Designing a minibinder for DNA polymerase III subunit chi

The target is DNA polymerase III subunit chi from Alphaproteobacteria.

Target sequence: MKVRFYQLTSAPLGKVLPKLLEKIYEQRQRILVLCSNEETVQAFNEGLWTYRPTSFLPHGTSKEGDATNQPIWLSSKVEPLNGATVCVSIEPKKLEELSRFEVVVYLFESSRNAAFISLWQECQNKKIETVFWDQDVEGAWVEKVAAEVG

Starting binder sequence: MSEEEKERRRRLLKGLSKAARKKKKVIKEEIKKDVDEIADELIDKAMKHYGVNDPELKKELKKYLLKEWS

Here is the predicted structure of the unmutated complex.
Amino acid sequence: MKVRFYQLTSAPLGKVLPKLLEKIYEQRQRILVLCSNEETVQAFNEGLWTYRPTSFLPHGTSKEGDATNQPIWLSSKVEPLNGATVCVSIEPKKLEELSRFEVVVYLFESSRNAAFISLWQECQNKKIETVFWDQDVEGAWVEKVAAEVG
Amino acid sequence: MSEEEKERRRRLLKGLSKAARKKKKVIKEEIKKDVDEIADELIDKAMKHYGVNDPELKKELKKYLLKEWS
Repeated sequence: MKVRFYQLTSAPLGKVLPKLLEKIYEQRQRILVLCSNEETVQAFNEGLWTYRPTSFLPHGTSKEGDATNQPIWLSSKVEPLNGATVCVSIEPKKLEELSRFEVVVYLFESSRNAAFISLWQECQNKKIETVFWDQDVEGAWVEKVAAEVG
Repeated sequence: MSEEEKERRRRLLKGLSKAARKKKKVIKEEIKKDVDEIADELIDKAMKHYGVNDPELKKELKKYLLKEWS
């Protein structure tokens, strides 16, 4: 299991999540997007069609069904019905609940980072392969070393 | 045409139709020339995703999209 942390300091989650999904999708990986509630699930269900007029990121939720044909599955539960090996979690779900995934990506705003920093510390203690990305004032991703996290 | 190829074309139409309906509101705000180019790019991406390579079908799908977004 590999774990990646993306702390959003300057760009909003709604702008970053689709771009991250594009990158993973282009690598032909299947994705579970884990949200805290159904309202958020459905907001991204719609937003992934409209964030860019030329985008084509096929995705679904329990509302649409047909999980096995969706490269991207959105849910409030840890149910990778599409065969996802990558979990992109915007909720601070415990590592034990996500152990089935090859890659776990935590994506979170700096204003609500406390639980995610605790998850990062747990990864360090367990010697899990981790990378922590933060944003500078221009929105560029900057890798942080352990002394800089927080 | 093989049964596998027929299935890929069916999935393409279903997926593209859904994308077109979901994008309708944002497309309405685009300049007419830009909508033509958006249709081309969207169809190309969908055809690549479903493994379909058929220029005549692309022409038909483009007519469908432009009508859906009119």

All structures and effects on binding described here are computed, and none has been measured.

What happens when the starting binder takes the replacements K23Y and A46N? Its Lys23 hydrogen-bonds to the target's Ser55 and to the backbone of Trp49, Arg52, Pro53 and Ser55, while its Ala46 rests on the target's Phe56. The variant is predicted to bind far more weakly, with no reliable placement on the target. Tyrosine probably cannot reproduce the bonds of lysine's charged tip, although Asn46 may share the blame.

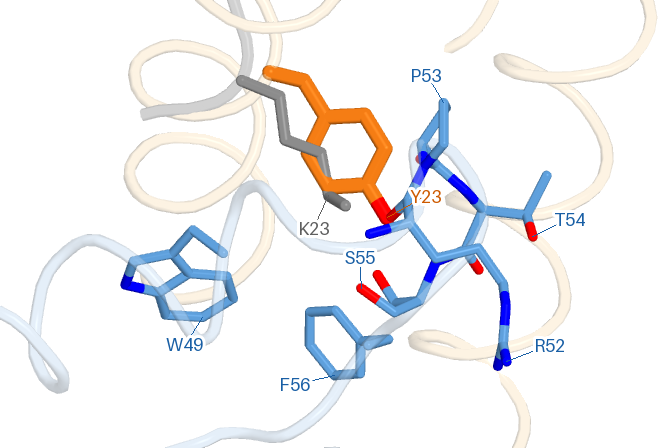
K23Y, laid onto the earlier pose near the target's Trp49, Arg52, Pro53 and Ser55, with the old side chain gray, the new one orange and target residues blue. In every panel, a dashed line is a polar contact in that particular model; only those that persist from model to model count as bonds in the text.

How does the binder fare with K18S and H49A? Its Lys18 lies against the target's Trp49, and its His49 hydrogen-bonds to the target's Tyr25 and touches Phe56, Pro58 and Pro71. Predicted affinity is about the same, so the starting design remains the incumbent, the best so far. Ser18 makes no lasting contact and Ala49 reaches only the target's Phe56. The lost contacts may be dispensable, or offset as the binder's Arg11 settles on the target's Asn69.

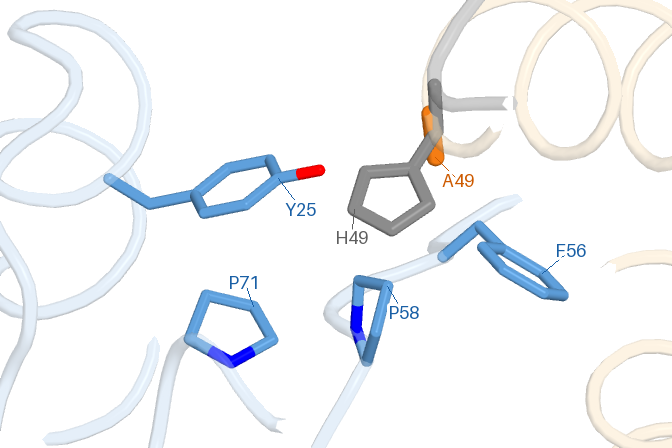
H49A beside the target's Tyr25, Phe56, Pro58 and Pro71.

What does K22G do? The binder's Lys22, in the first helix, lies against the target's Trp49 and forms a salt bridge with Glu46. The replacement is predicted to improve binding, and this variant becomes the incumbent. Gly22 only grazes the target's Trp49 and Thr50, but the binder's Lys18 gains a hydrogen bond to the backbone of the target's His59. Perhaps removing a long side chain lets the helix settle differently.

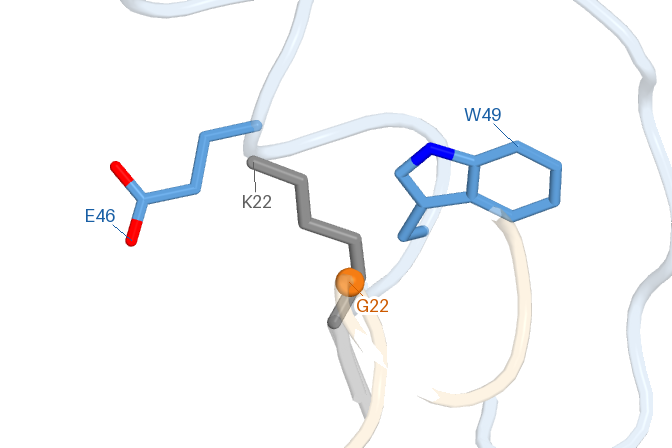
K22G beside the target's Glu46 and Trp49.

How do G15N and V26K affect the new incumbent? The binder's Gly15 skims the target's Phe56, and its Val26 sits on the target's Thr50. Predicted affinity decreases sharply, and no dependable pose emerges. A long, charged lysine may suit valine's snug site poorly, but the two effects cannot be separated.

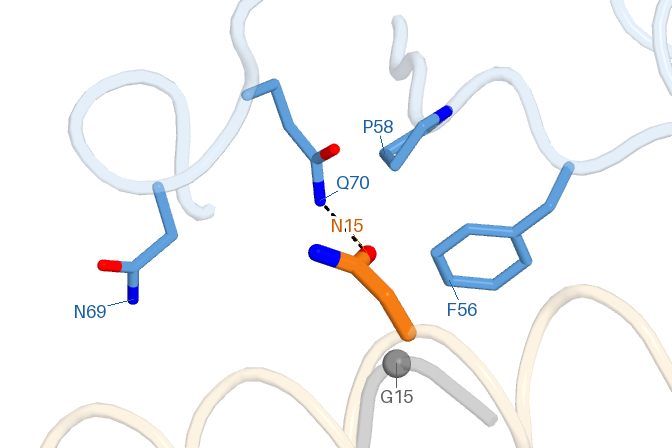
G15N near the target's Phe56, Pro58, Asn69 and Gln70.

What if G15N is paired with D36E? The binder's Asp36, in the second helix, has no regular contact with the target. This variant is a poorer predicted binder. Glu36 also stays clear, while Asn15 meets the target's Phe56 and Pro58 and hydrogen-bonds to Gln70. The binder's His49 loses the target's Pro71, so accommodating asparagine may disturb neighboring contacts.

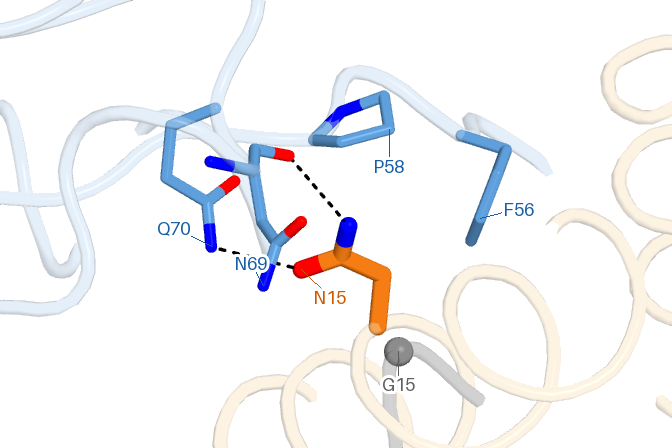
G15N with the target's Phe56, Pro58, Asn69 and Gln70.

And if G15N comes with E41K? The binder's Glu41 rests against the target's Thr54. The pair is predicted to destabilize the complex greatly, leaving its arrangement uncertain. Lysine cannot accept a hydrogen bond from threonine as glutamate can, which might matter, though its effect is not isolated.

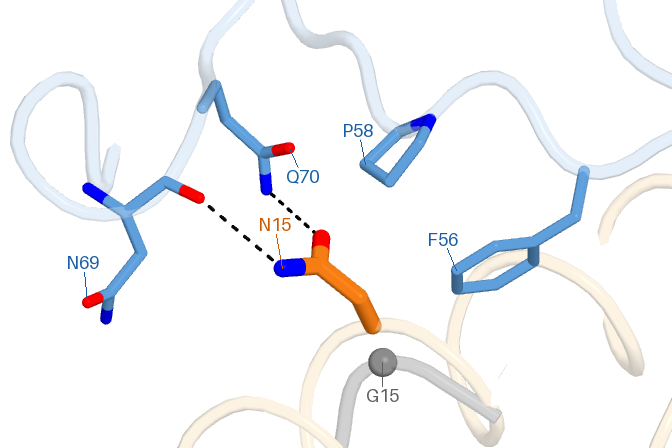
G15N and the target's Phe56, Pro58, Asn69 and Gln70.

What follows from A19E and V26I? The binder's Ala19 nestles against the target's Trp49 and Phe56, and its Val26 touches the target's Thr50. The variant is predicted to bind much more weakly and finds no convincing pose. Glutamate plausibly forces bulk and charge between two aromatic rings, though the larger Ile26 could also contribute.

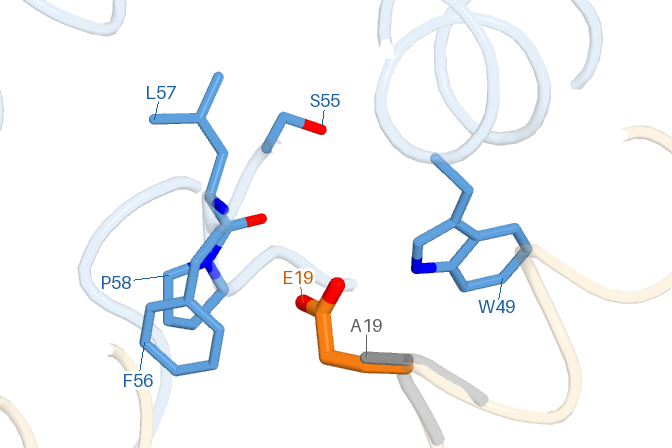
A19E beside the target's Trp49, Ser55, Phe56 and Pro58.

What about A19S with E30K? Alongside Ala19 and its aromatic neighbors, this changes the binder's Glu30, which just brushes the target's Pro53. These replacements are predicted to impair binding severely, again without a reliable pose. Even a small hydroxyl may be unwelcome against the rings, or the charge reversal may be responsible.

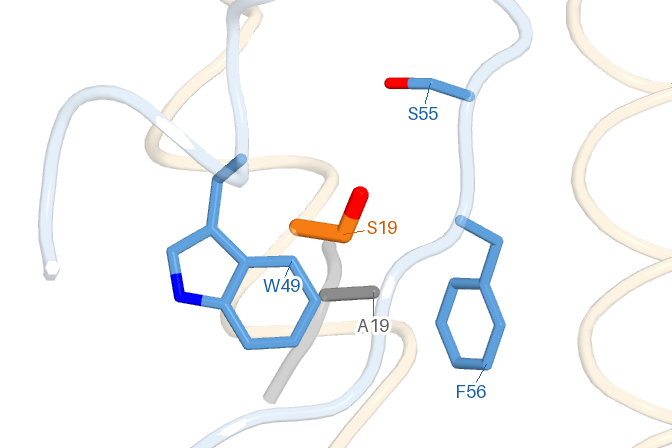
A19S beside the target's Trp49, Ser55 and Phe56.

Where do R11F and A19K lead? The binder's Arg11 makes only glancing contact with the target's Asn69, while Ala19 lies against the target's Trp49 and Phe56. The result is a far poorer predicted binder that cannot be placed with confidence. Three polar substitutes for Ala19 now suggest a need for a small, nonpolar residue, although each came with a second replacement.

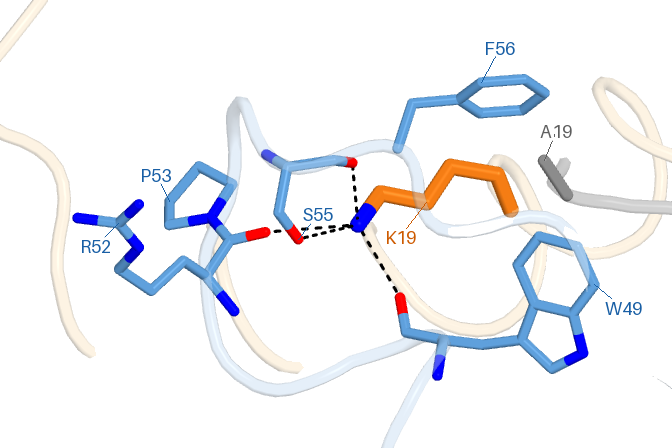
A19K near the target's Trp49, Arg52, Pro53 and Phe56.

What does I27N do by itself? The binder's Ile27 lightly touches the target's Pro53. Predicted affinity decreases steeply, and the variant has no trustworthy pose. So faint a contact does not explain the loss. In this incumbent, with glycine at binder position 22, isoleucine may help support the binder's own structure.

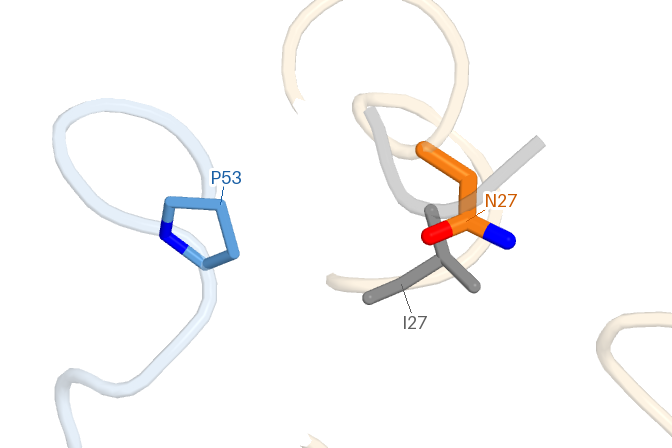
I27N, laid onto the earlier pose, beside the target's Pro53.

How does G15N behave alone, replacing the glycine that skims the target's Phe56? It is predicted to impair binding. Asn15 again reaches the target's Phe56, Pro58 and Gln70, but the binder's Lys45 loses the target's Phe56 and its His49 loses Pro71. In this setting, gains on the first helix seem to come at the expense of the second.

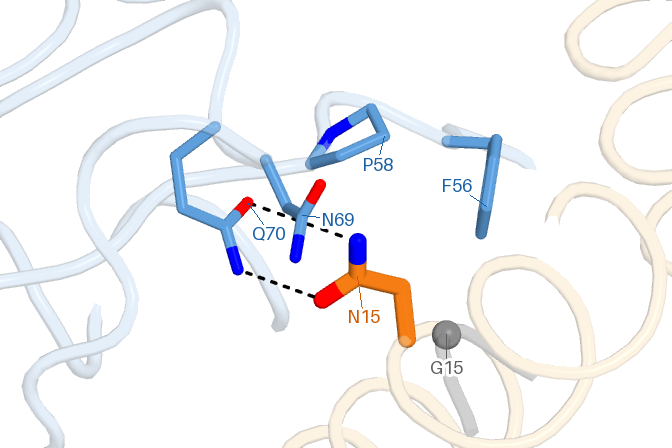
G15N among the target's Phe56, Pro58, Asn69 and Gln70.

What is the effect of E41D, which shortens the binder's side chain resting on the target's Thr54? The variant is predicted to bind more weakly. Asp41 hardly reaches the threonine. Since the charge is unchanged, glutamate's extra length is probably what counts.

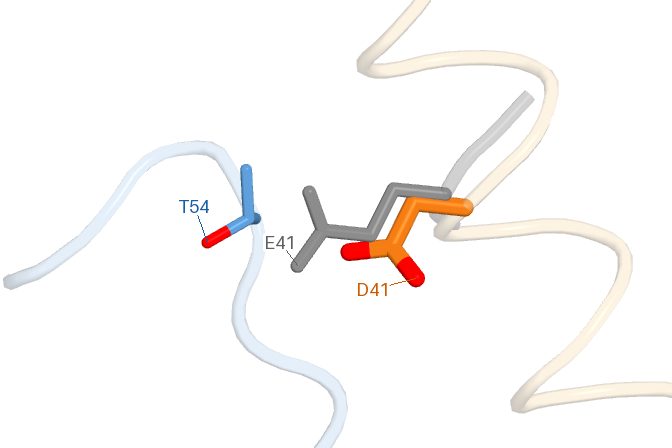
E41D beside the target's Thr54.

What happens when G22L and I27N arrive together? The binder's Gly22 grazes the target's Trp49 and Thr50, and its Ile27 grazes the target's Pro53. The variant is predicted to bind far more tightly and becomes the incumbent. Leu22 lies on the target's Trp49, while Asn27 hydrogen-bonds to the backbone of the target's Thr50 and presses against Pro53. The binder's Lys18 also trades its bond to the target's His59 for a salt bridge with Glu64.

Because I27N alone was so damaging, its effect evidently depends on position 22. Leucine favors a helix more than glycine does and covers tryptophan well, so it may hold Asn27 where it can bond. G22L is not tested alone, leaving its share unknown.

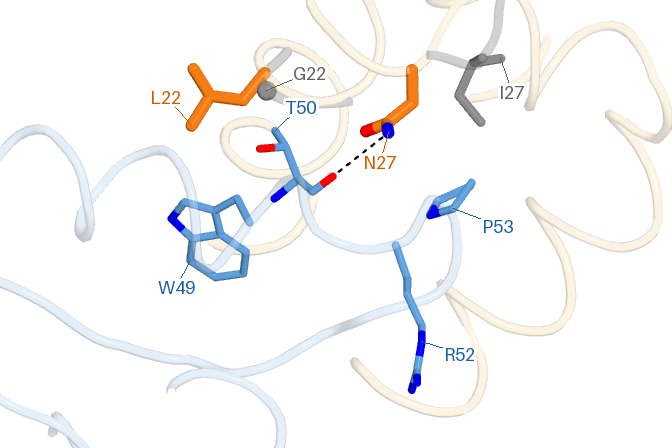
I27N and G22L near the target's Trp49, Thr50, Arg52 and Pro53, with the old binder laid onto the new pose.

How does this incumbent respond to I31P and I38R? Its Ile31 brushes the target's Pro53, and its Ile38 sits on the target's Pro53 and Thr54. The pair is predicted to destabilize the complex markedly. Arg38 keeps both contacts, but Pro31 makes no stable one, and the binder's Asn27 loses its hold on the target's Thr50 and Pro53. Proline may distort the first helix, though arginine could also fit poorly.

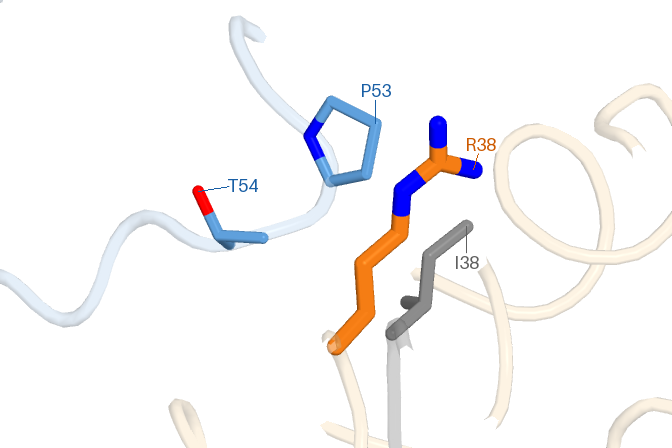
I38R beside the target's Pro53 and Thr54.

What comes of R8K with G15N? The binder's Arg8 has no steady partner on the target, and its Gly15 now skims the target's Trp49 and Phe56. Predicted affinity increases, making this variant the incumbent. Lys8 stays off the interface, while Asn15 lies against both rings. That packing may outweigh the loss of the binder's Arg11 hydrogen bond to the target's Asn69. Leu22 and Asn27 may have repositioned the helix so that asparagine now fits, but a contribution from R8K cannot be excluded.

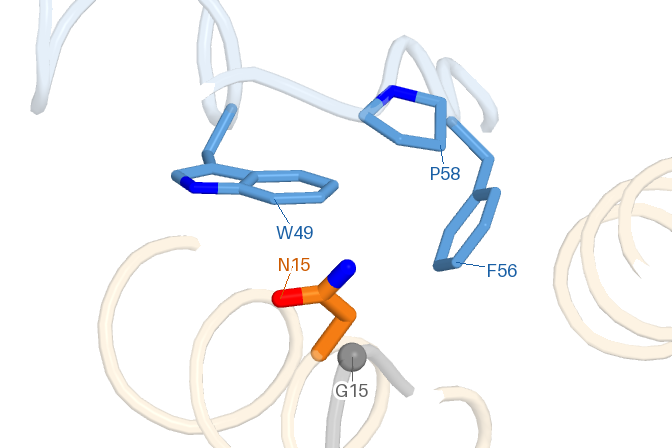
G15N beside the target's Trp49, Phe56 and Pro58.

What does H49F change? The binder's His49 hydrogen-bonds to the target's Tyr25 and also touches Phe56 and Pro58. Predicted affinity is essentially unchanged, and the incumbent stays. Phe49 gives up the hydrogen bond but keeps the packing and adds the target's Pro71. Together with the earlier alanine variant, this suggests a tolerant position.

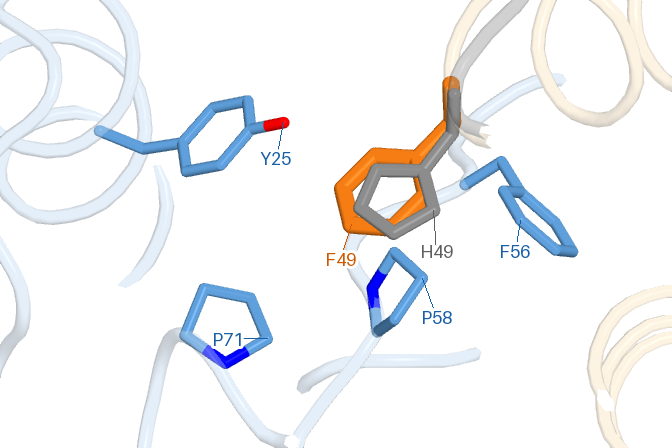
H49F beside the target's Tyr25, Phe56, Pro58 and Pro71.

The best design overall carries R8K, G15N, K22L and I27N. It has a confidently modelled interface and is predicted to bind far more tightly than the starting design.

Final binder sequence: MSEEEKEKRRRLLKNLSKAARLKKKVNKEEIKKDVDEIADELIDKAMKHYGVNDPELKKELKKYLLKEWS

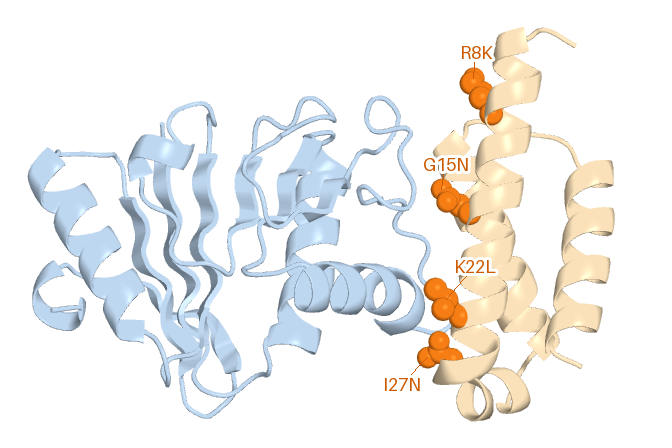
The final complex, with the target pale blue, the binder pale orange and side chains that differ from the start as orange spheres.

The predictions favor a binder that covers the target's Trp49 and Phe56 and hydrogen-bonds to the backbone between them. On the first helix, that means a small, nonpolar Ala19 and a hydrophobic Leu22 against the target's Trp49, Val26 on Thr50, and Lys23 and Asn27 as donors to the backbone. Asn27 is favored only alongside Leu22, and Asn15 only in the design that also has both of these and Lys8. On the second helix, Ile38 and a full-length Glu41 meet the target's Thr54, while Leu42, Ala46 and Tyr50 surround Phe56. Binder position 49 appears to accept several side chains.

The predictions argue against shortening the binder's Glu41 or combining Asn27 with Gly22. Less certainly, since these came only in pairs, they discourage polar residues at binder position 19, larger ones at 26, tyrosine at 23 and proline at 31.